Side-chain swaps in a minibinder against a Clostridioides difficile tetratricopeptide repeat protein

The target is a tetratricopeptide repeat family protein from Clostridioides difficile, or possibly one domain of it: MYESFKKEFGINSMDLAQLKLNDFGLKYFKEVDLILKKAIAINPTDSKLYYAQACNYMNFDGFPGYSDTTYNALDSINKSLKYLDKNDSDYKKNASNIYNLKGVILMFHKRFDEAQQYLNKALYFNKDNEDPKYNLNTIKKHLN

The starting design is a minibinder of 71 residues: MSKKEEIKELIKEVREKWIAVYPEMAAFILMKYSVALKEQGMSKEEAIKLYEEEMEALKHGRSPINNLKNY

Folding the sequences together gives this model.
């Protein structure tokens, strides 16, 4: 699909390619948003659905007119934490992933001190999670 | 039919759409750094480096596929 996109639009017209890319990517993210809202309406206390919703809201970042979606992502990840099942055999792995994503969302808001706190919490729940290690290093690179 | 089965079908559709959209995310990121290269004076080497870094970053917090894999 990426290679087909390049062939169809060429690299010569950045404005046209940007417009078509925005329409294509945004269509898929909007469709996913509707599907996730339907699933949440069926089970409004499922932590994994809100985690997926937060991820999808972050996918809207960079599209014109969608800068507010990273605030929606923060709300969704907090609901994922709210409904996290402590009796799940994967509880610690799930908590680690949720705290990592919350850290990432806070990085997008440039709230780097808070992001570090949640990324460290992600490592506390699962020391083998490579995602918060990568994200902490990203913050370190950007502080200077 | 059952609510659980209905959610499973919805999540299958989410996963399929995310798998289809990942190459388009790559195209979007490539476009962003192509503009930086051509219009904002970024060197070719820097643009390639940042493209590769942003593609790697997508793997480390924005891909929920594994969380939904066994739903």
């Amino acid at each position: 699909m990426y290679e087909s996109f390049k062939k169809e639009f060429g690299i010569n017209s950045m404005d046209l390619a940007q417009l078509k890319l925005n329409d294509f990517g945004l269509k898929y993210f909007k469709e996913v948003d509707l599907i996730l809202k339907k699933a949440i309406a069926i089970n409004p206390t499922d932590s994994k659905l809100y985690y997926a919703q937060a991820c999808n809201y972050m996918n809207f970042d960079g599209f014109p007119g969608y800068s507010d979606t990273t605030y929606n992502a923060l709300d969704s990840i907090n609901k994922s934490l709210k409904y996290l099942d402590k009796n799940d055999s994967d509880y610690k792995k799930n908590a680690s992933n949720i705290y990592n994503l919350k850290g990432v969302i806070l990085m997008f808001h440039k709230r780097f001190d808070e992001a570090q706190q949640y990324l460290n919490k992600a490592l506390y729940f699962n020391k083998d999670n490579e995602d918060p290690k990568y994200n902490l290093n990203t913050i370190k690179k950007h502080l200077n | 039919m059952s609510k659980k089965e209905e959610i499973k079908e919805l999540i299958k559709e989410v996963r399929e759409k995310w798998i289809a959209v990942y190459p388009e995310m790559a195209a979007f990121i490539l476009m962003k750094y192509s503009v930086a290269l051509k219009e904002q004076g970024m060197s070719k080497e820097e643009a390639i480096k940042l493209y590769e870094e942003e593609m790697e970053a997508l793997k480390h917090g924005r891909s929920p596929i594994n969380n939904l894999k066994n739903y």

The site is largely helical. The binder's first helix lies along a hydrophobic stretch of the target that runs from Ile42 and Leu49, past Ile35, Val32 and Tyr28, to Phe24, Leu21 and Met14. Its second helix and tail meet a more polar surface that includes target Asp46, Tyr51, Asp131 and Tyr134. All structures and binding outcomes described here are computed predictions, and none has been measured experimentally. Each round makes one or two swaps in the current lead, the best design up to that point.

Round 1 applies Met31→Lys/Val35→Tyr to the starting design and is predicted to improve binding. In the first helix, Met31 rests against target Met14, Ala17 and Gln18. Lysine keeps the first two contacts and adds a hydrogen bond to the backbone of target Gly10, while binder Phe28 picks up Gln18. Tyr35 lies against target Met14, as valine did. Lysine may suit this spot because it combines a hydrocarbon stem with a polar tip, although the two swaps are not tested separately. Both are carried forward.

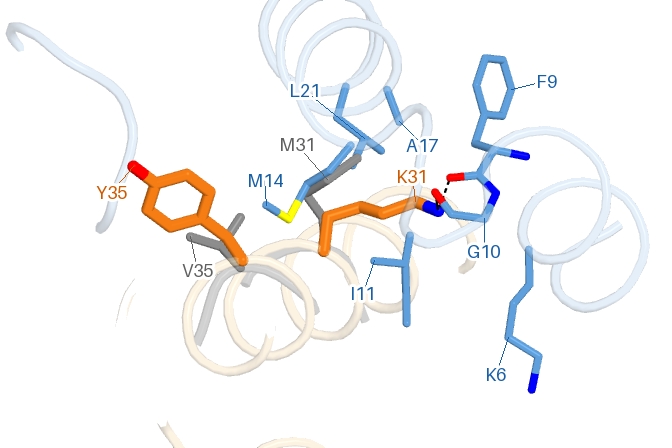
Met31→Lys/Val35→Tyr near target Gly10, Met14 and Ala17, with old side chains in gray, new ones in orange and target residues in blue. Each close-up shows one of several predicted models, with close polar atoms joined by dashes; only those that persist from model to model count as bonds in the text.

In round 2, Glu24→Met/Gln40→Gly leaves predicted binding about the same. Methionine touches target Leu21 and Phe24 just as glutamate does, and loop position 40 has no lasting contact with the target in either form. The charge at position 24 therefore seems dispensable, but a more hydrophobic chain of similar length brings no evident gain. The current lead stays.

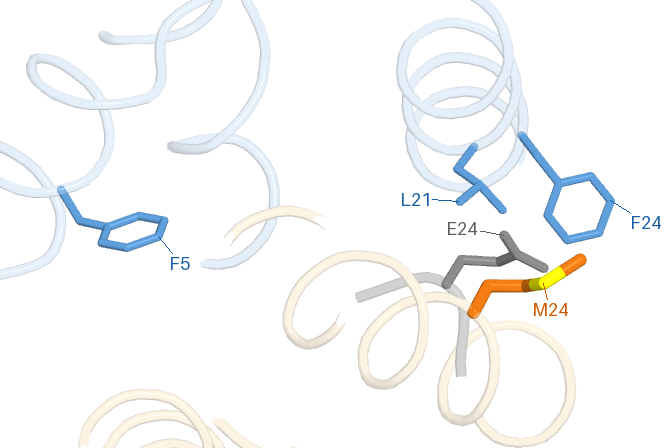
Glu24→Met beside target Phe5, Leu21 and Phe24.

Round 3 tries Glu24→Met/Ser34→Glu, which is predicted to impair binding. Met24 again preserves the contacts of glutamate. Further along the first helix, Ser34 touches target Ile11, whereas Glu34 meets target Tyr2, and binder Leu30 gains a contact with target Phe5. Since Met24 is tolerated in the previous pairing, the longer, charged residue at position 34 is the likelier cause. Neither swap is kept.

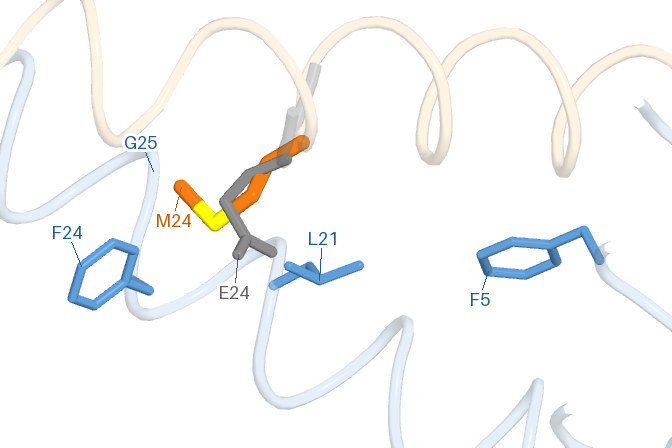
Glu24→Met with target Phe5, Leu21, Phe24 and Gly25.

Tyr51→Leu/Ala57→Ile, in round 4, is predicted to impair binding severely. Both positions are in the second helix, where Ala57 sits against target Tyr134 and the binder's own Tyr51 makes no consistent target contact. The variant cannot be placed reliably on the target, so there are no new contacts to interpret. A branched isoleucine might crowd Tyr134, or losing the tyrosine might disturb the binder's fold. The pair is discarded.

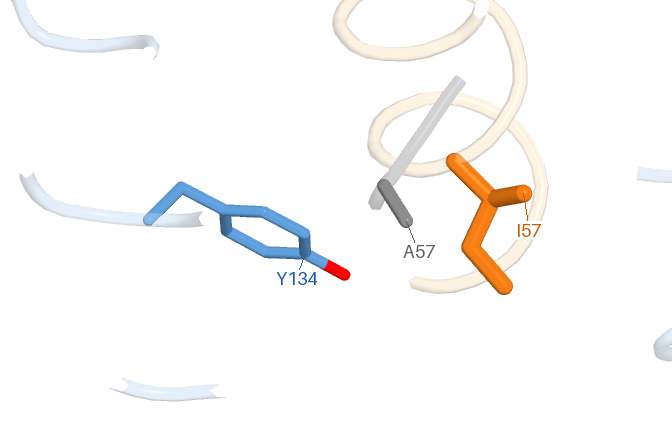
Ala57→Ile next to target Tyr134.

Round 5 introduces Trp18→Lys/Glu24→Trp and is predicted to impair binding greatly. In the current lead, Trp18 lies among target Val32, Ala52 and Asn56 and forms a hydrogen bond to Asn56. No dependable binding arrangement emerges after the swaps. Putting a flexible, charged chain where a broad ring covers nonpolar side chains is plausibly costly, but a bulky Trp24 beside target Leu21 and Phe24 could also contribute. The current lead is unchanged.

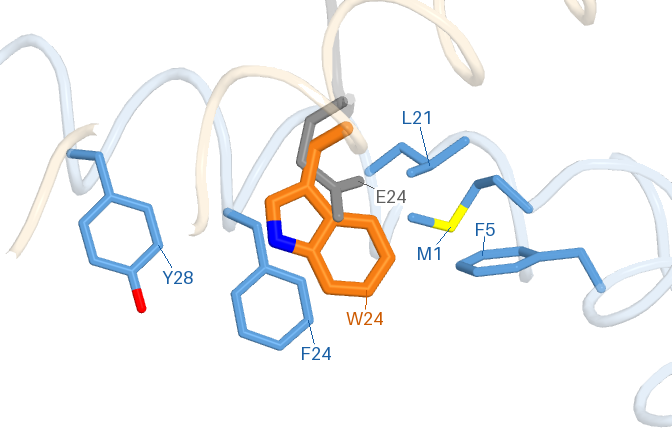
Glu24→Trp among target Phe5, Leu21, Phe24 and Tyr28.

The swaps of round 6, Leu10→Phe/Glu53→Tyr, are predicted to impair binding sharply. Leu10 in the first helix fits between target Ile35, Lys38 and Ala39, while Glu53 in the second only grazes target Tyr134. The variant's position on the target is too uncertain to read. A rigid ring may not fit the space that leucine fills, though an effect of Tyr53 cannot be excluded, and both swaps are dropped.

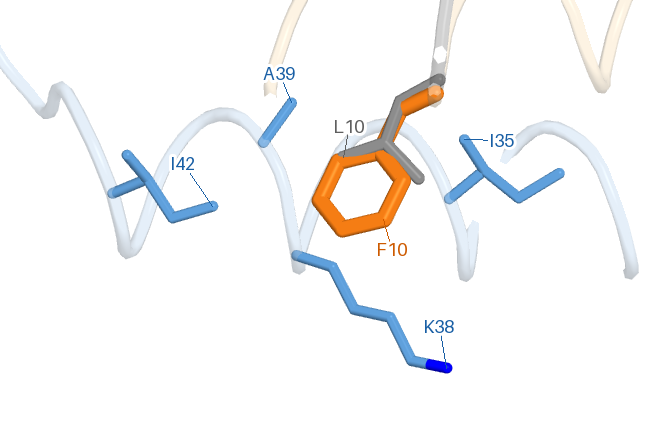
Leu10→Phe with target Ile35, Lys38, Ala39 and Ile42.

In round 7, Ala20→Phe/Tyr51→Leu is predicted to impair binding by a wide margin. Ala20 lies against target Tyr28, where phenylalanine may be too large, but the variant yields no trustworthy complex in which to check this. Both designs carrying Tyr51→Leu fare very poorly, which suggests a structural role for this binder tyrosine without proving one. The current lead stands.

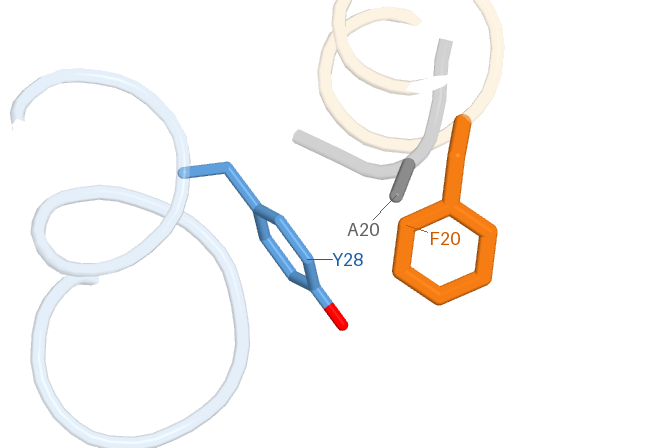
Ala20→Phe beside target Tyr28.

Round 8 makes Ala26→Phe/Phe28→Gln in the first helix, a pair predicted to impair binding. Position 26 has no steady partner on the target before or after. Phe28 covers target Gln18 and Leu21, whereas Gln28 touches target Phe63; the binder also shifts, and its Arg62 loses contact with target Phe108. The simplest inference is that a polar amide cannot replace an aromatic ring against Leu21. These swaps are set aside.

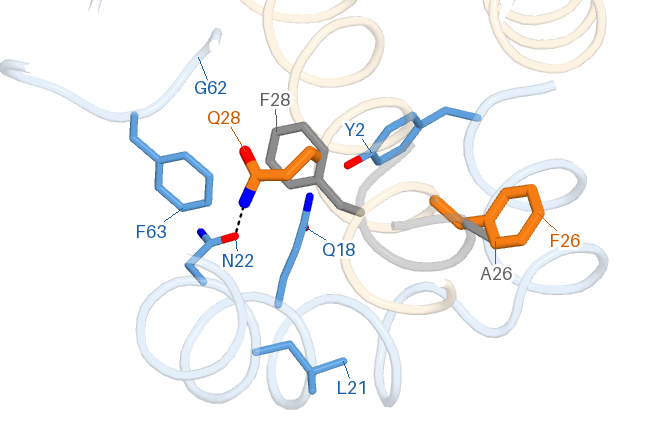
Ala26→Phe/Phe28→Gln with target Gln18, Leu21 and Phe63.

Tyr35→Arg/Ser63→Thr follows in round 9 and is predicted to impair binding. Arg35 still reaches target Met14, and position 63 in the second helix trades a faint contact with target Cys55 for one with Asn59. The binder moves, however, separating its Lys31 from target Met14 and loosening its Tyr71 from target Asp46. Those losses may explain the result, but they cannot be assigned to either swap, and neither is retained.

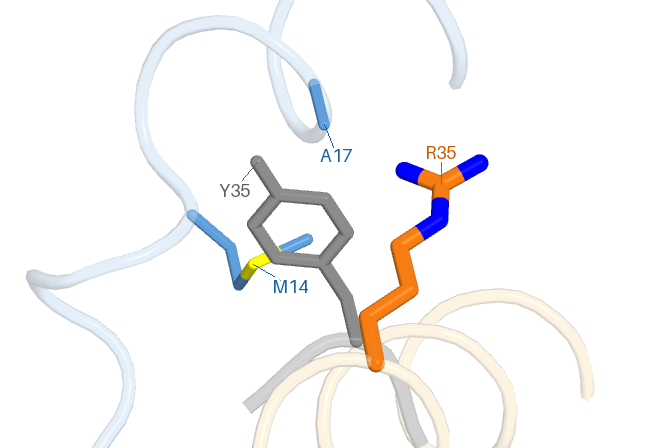
Tyr35→Arg near target Met14 and Ala17, with the old binder laid onto the new pose.

Round 10 makes the single swap Pro23→Met, which is predicted to improve binding greatly. Pro23 only brushes target Met1, and methionine has no persistent target contact, so the benefit appears indirect. Proline lacks the backbone hydrogen used in helical hydrogen bonds, and replacing it may let the first helix settle differently. The binder does shift: Ala20 gains target Phe24, and Phe28 gains target Met14 and Ala17, while the backbone of His60 gives up hydrogen bonds to target Asn100 and Asn135. This design becomes the current lead.

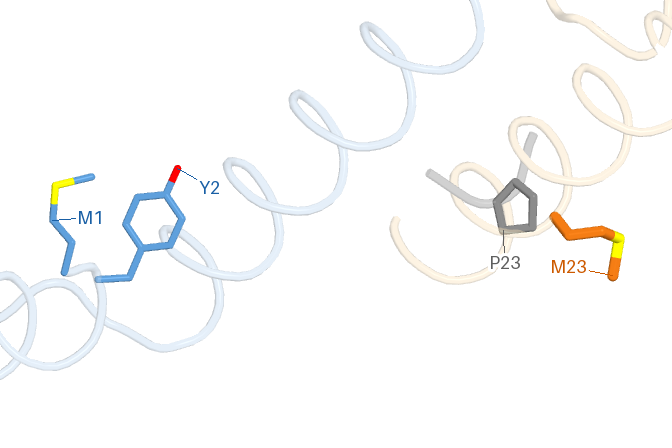
Pro23→Met near target Met1 and Tyr2.

In round 11, Glu24→Asp is predicted to impair binding severely. Aspartate keeps both the charge and the contact with target Phe24, but binder Lys31 loses target Met14. Given the earlier tolerance of methionine, side-chain length or helix preference may matter more here than charge, since aspartate is shorter and a poorer helix former than either residue. The contacts alone do not explain so large an effect. Glu24 stays.

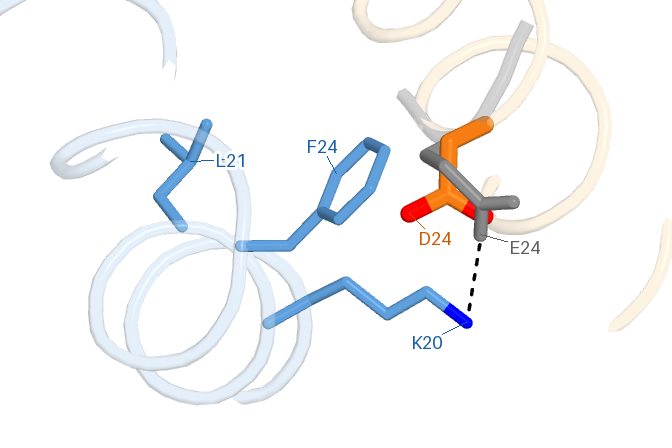
Glu24→Asp beside target Lys20, Leu21 and Phe24.

Round 12 brings Leu30→Lys/Ser34→Gly, and the pair is predicted to improve binding. In the current lead, neither of these first-helix positions has a stable target contact, and neither gains one. Lysine may suit an exposed position better than leucine, but the interface offers no direct explanation. Both swaps are carried forward.

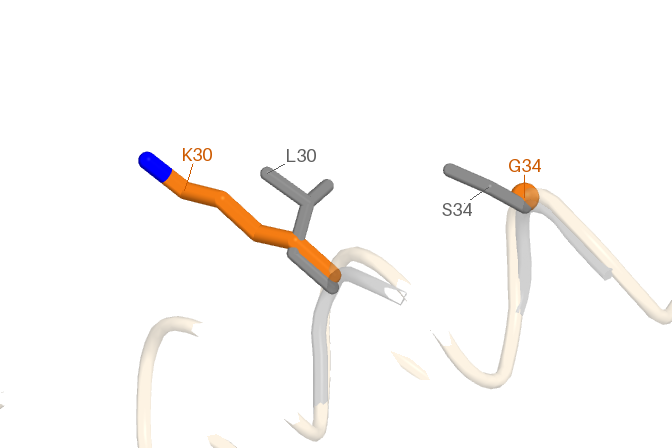
Leu30→Lys/Ser34→Gly, with no target residue close enough to be drawn.

Gly61→Ala/Arg62→Phe, in round 13, is predicted to improve binding. Neither second-helix residue holds a target contact in the current lead. Afterwards Ala61 still has none, and Phe62 just skims target Phe29. Alanine may steady the helix relative to flexible glycine, and phenylalanine may be a better neighbour for the target ring, but so light a contact is weak evidence. The two swaps join the current lead together.

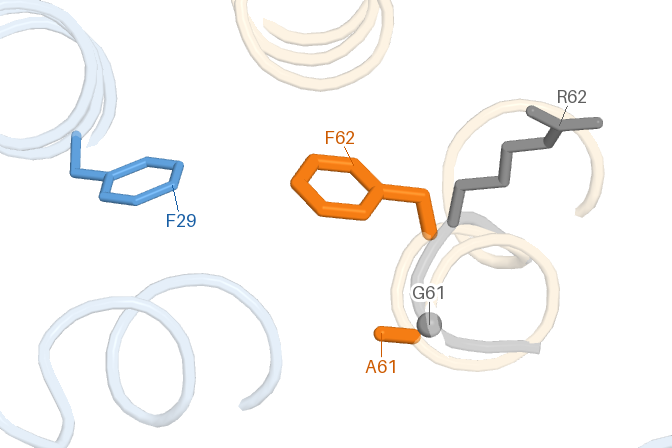
Gly61→Ala/Arg62→Phe near target Phe29.

With Ala20→Ile/Tyr35→Val in round 14, predicted binding is essentially unchanged. Ile20 meets target Phe24 and Tyr28 as alanine does, Val35 keeps target Met14, and binder Val21 loses its contact with Phe24. Unless the swaps offset each other, position 20 accepts some added bulk and position 35 does not need a ring. The current lead is retained.

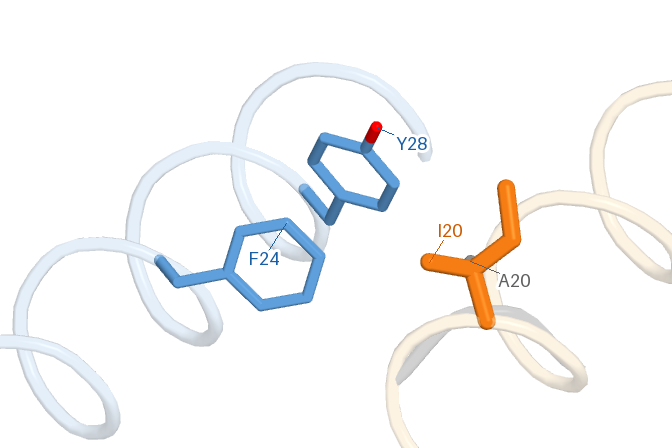
Ala20→Ile against target Phe24 and Tyr28.

Round 15 tests Glu56→Leu/His60→Phe, which is predicted neither to improve nor to impair binding appreciably. Leu56 takes over the contact of glutamate with target Tyr134. His60 lies against target Glu130 and Tyr134 and forms a hydrogen bond to Asp131; phenylalanine touches all three but cannot make that bond. Added nonpolar contact may balance the lost polar one along this part of the second helix. The swaps are not adopted.

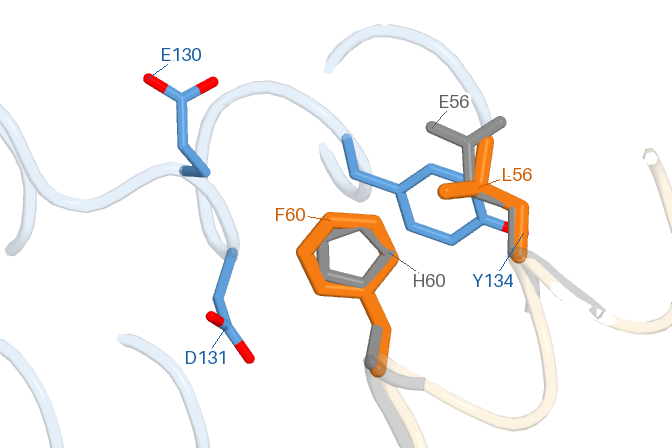
Glu56→Leu/His60→Phe with target Glu130, Asp131 and Tyr134.

In round 16, Pro64→Tyr makes little difference to predicted binding. Tyrosine preserves this second-helix position's contacts with target Tyr51 and Cys55 and adds a hydrogen bond to target Asn59, while binder Trp18 loses Cys55. Gain and loss may cancel, and a new hydrogen bond often adds little when its partners could otherwise bond to water. Pro64 remains.

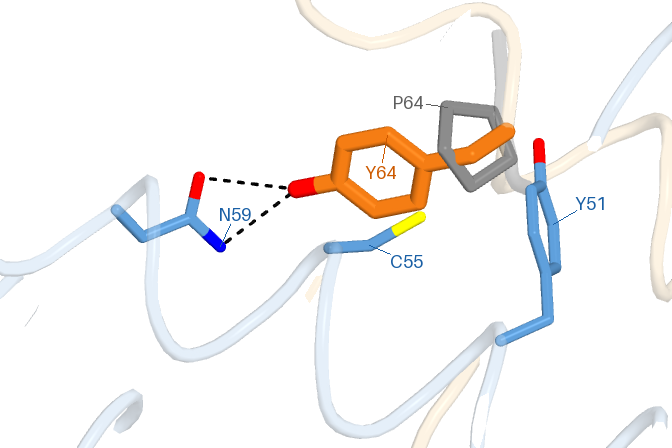
Pro64→Tyr beside target Tyr51, Cys55 and Asn59.

Round 17 makes Glu13→Met/Val14→Glu and is predicted to impair binding strongly. Position 13 touches target Ile35 in either form. Val14 nestles among target Val32, Ile35 and Leu36, whereas Glu14 loses Ile35 and sets a charge against the other two. A turn along the first helix, Trp18 loses target Ala52 and its hydrogen bond to Asn56. New contacts elsewhere, including a hydrogen bond from the Pro64 backbone to target Tyr51, do not compensate. A carboxylate on this hydrophobic patch is the probable cause, though it is not tested alone, and the pair is rejected.

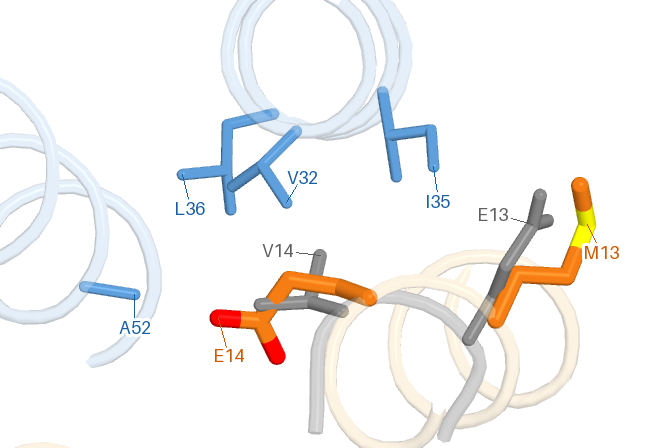
Glu13→Met/Val14→Glu with target Val32, Ile35, Leu36 and Ala52.

The best design overall is the one from round 13, which carries Pro23→Met/Leu30→Lys/Met31→Lys/Ser34→Gly/Val35→Tyr/Gly61→Ala/Arg62→Phe. It is predicted to bind far better than the starting design, and its interface is modelled with confidence.

Its sequence is: MSKKEEIKELIKEVREKWIAVYMEMAAFIKKKYGYALKEQGMSKEEAIKLYEEEMEALKHAFSPINNLKNY

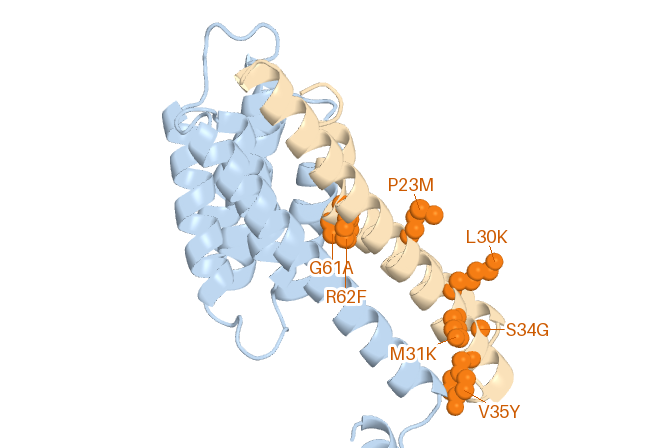
The whole final complex, with the target in pale blue, the binder in pale orange and side chains that differ from the start as orange spheres.

Against this target, the predictions favor a first helix with a continuous hydrophobic face. Aliphatic residues at binder positions 7, 10, 11 and 14 cover the target surface from Val32 to Leu49, Trp18 supplies a large ring and a hydrogen bond to target Asn56, and Lys17 forms a salt bridge with target Glu31. Ala20 and Val21 meet target Phe24 and Tyr28, Phe28 spans target Met14 to Leu21, and Lys31 and either tyrosine or valine at position 35 rest on Met14. On the more polar side, binder His60 and Ser63 form hydrogen bonds to target Asp131, Asn67 to target Tyr51, and Tyr71 to target Asp46. Positions 56, 60 and 64 accept the leucine and aromatic replacements tried, without predicted gain.

The predictions also favor changes with little direct contact, most clearly methionine in place of proline at position 23, and the pairs Lys30 with Gly34 and Ala61 with Phe62. They disfavor aspartate at position 24, where glutamate or methionine serves. With less certainty, because the swaps come in pairs, they argue against charge at binder positions 14, 18 and 34, glutamine at 28, phenylalanine at 10 or 20, Arg35 together with Thr63, and leucine in place of the binder's Tyr51.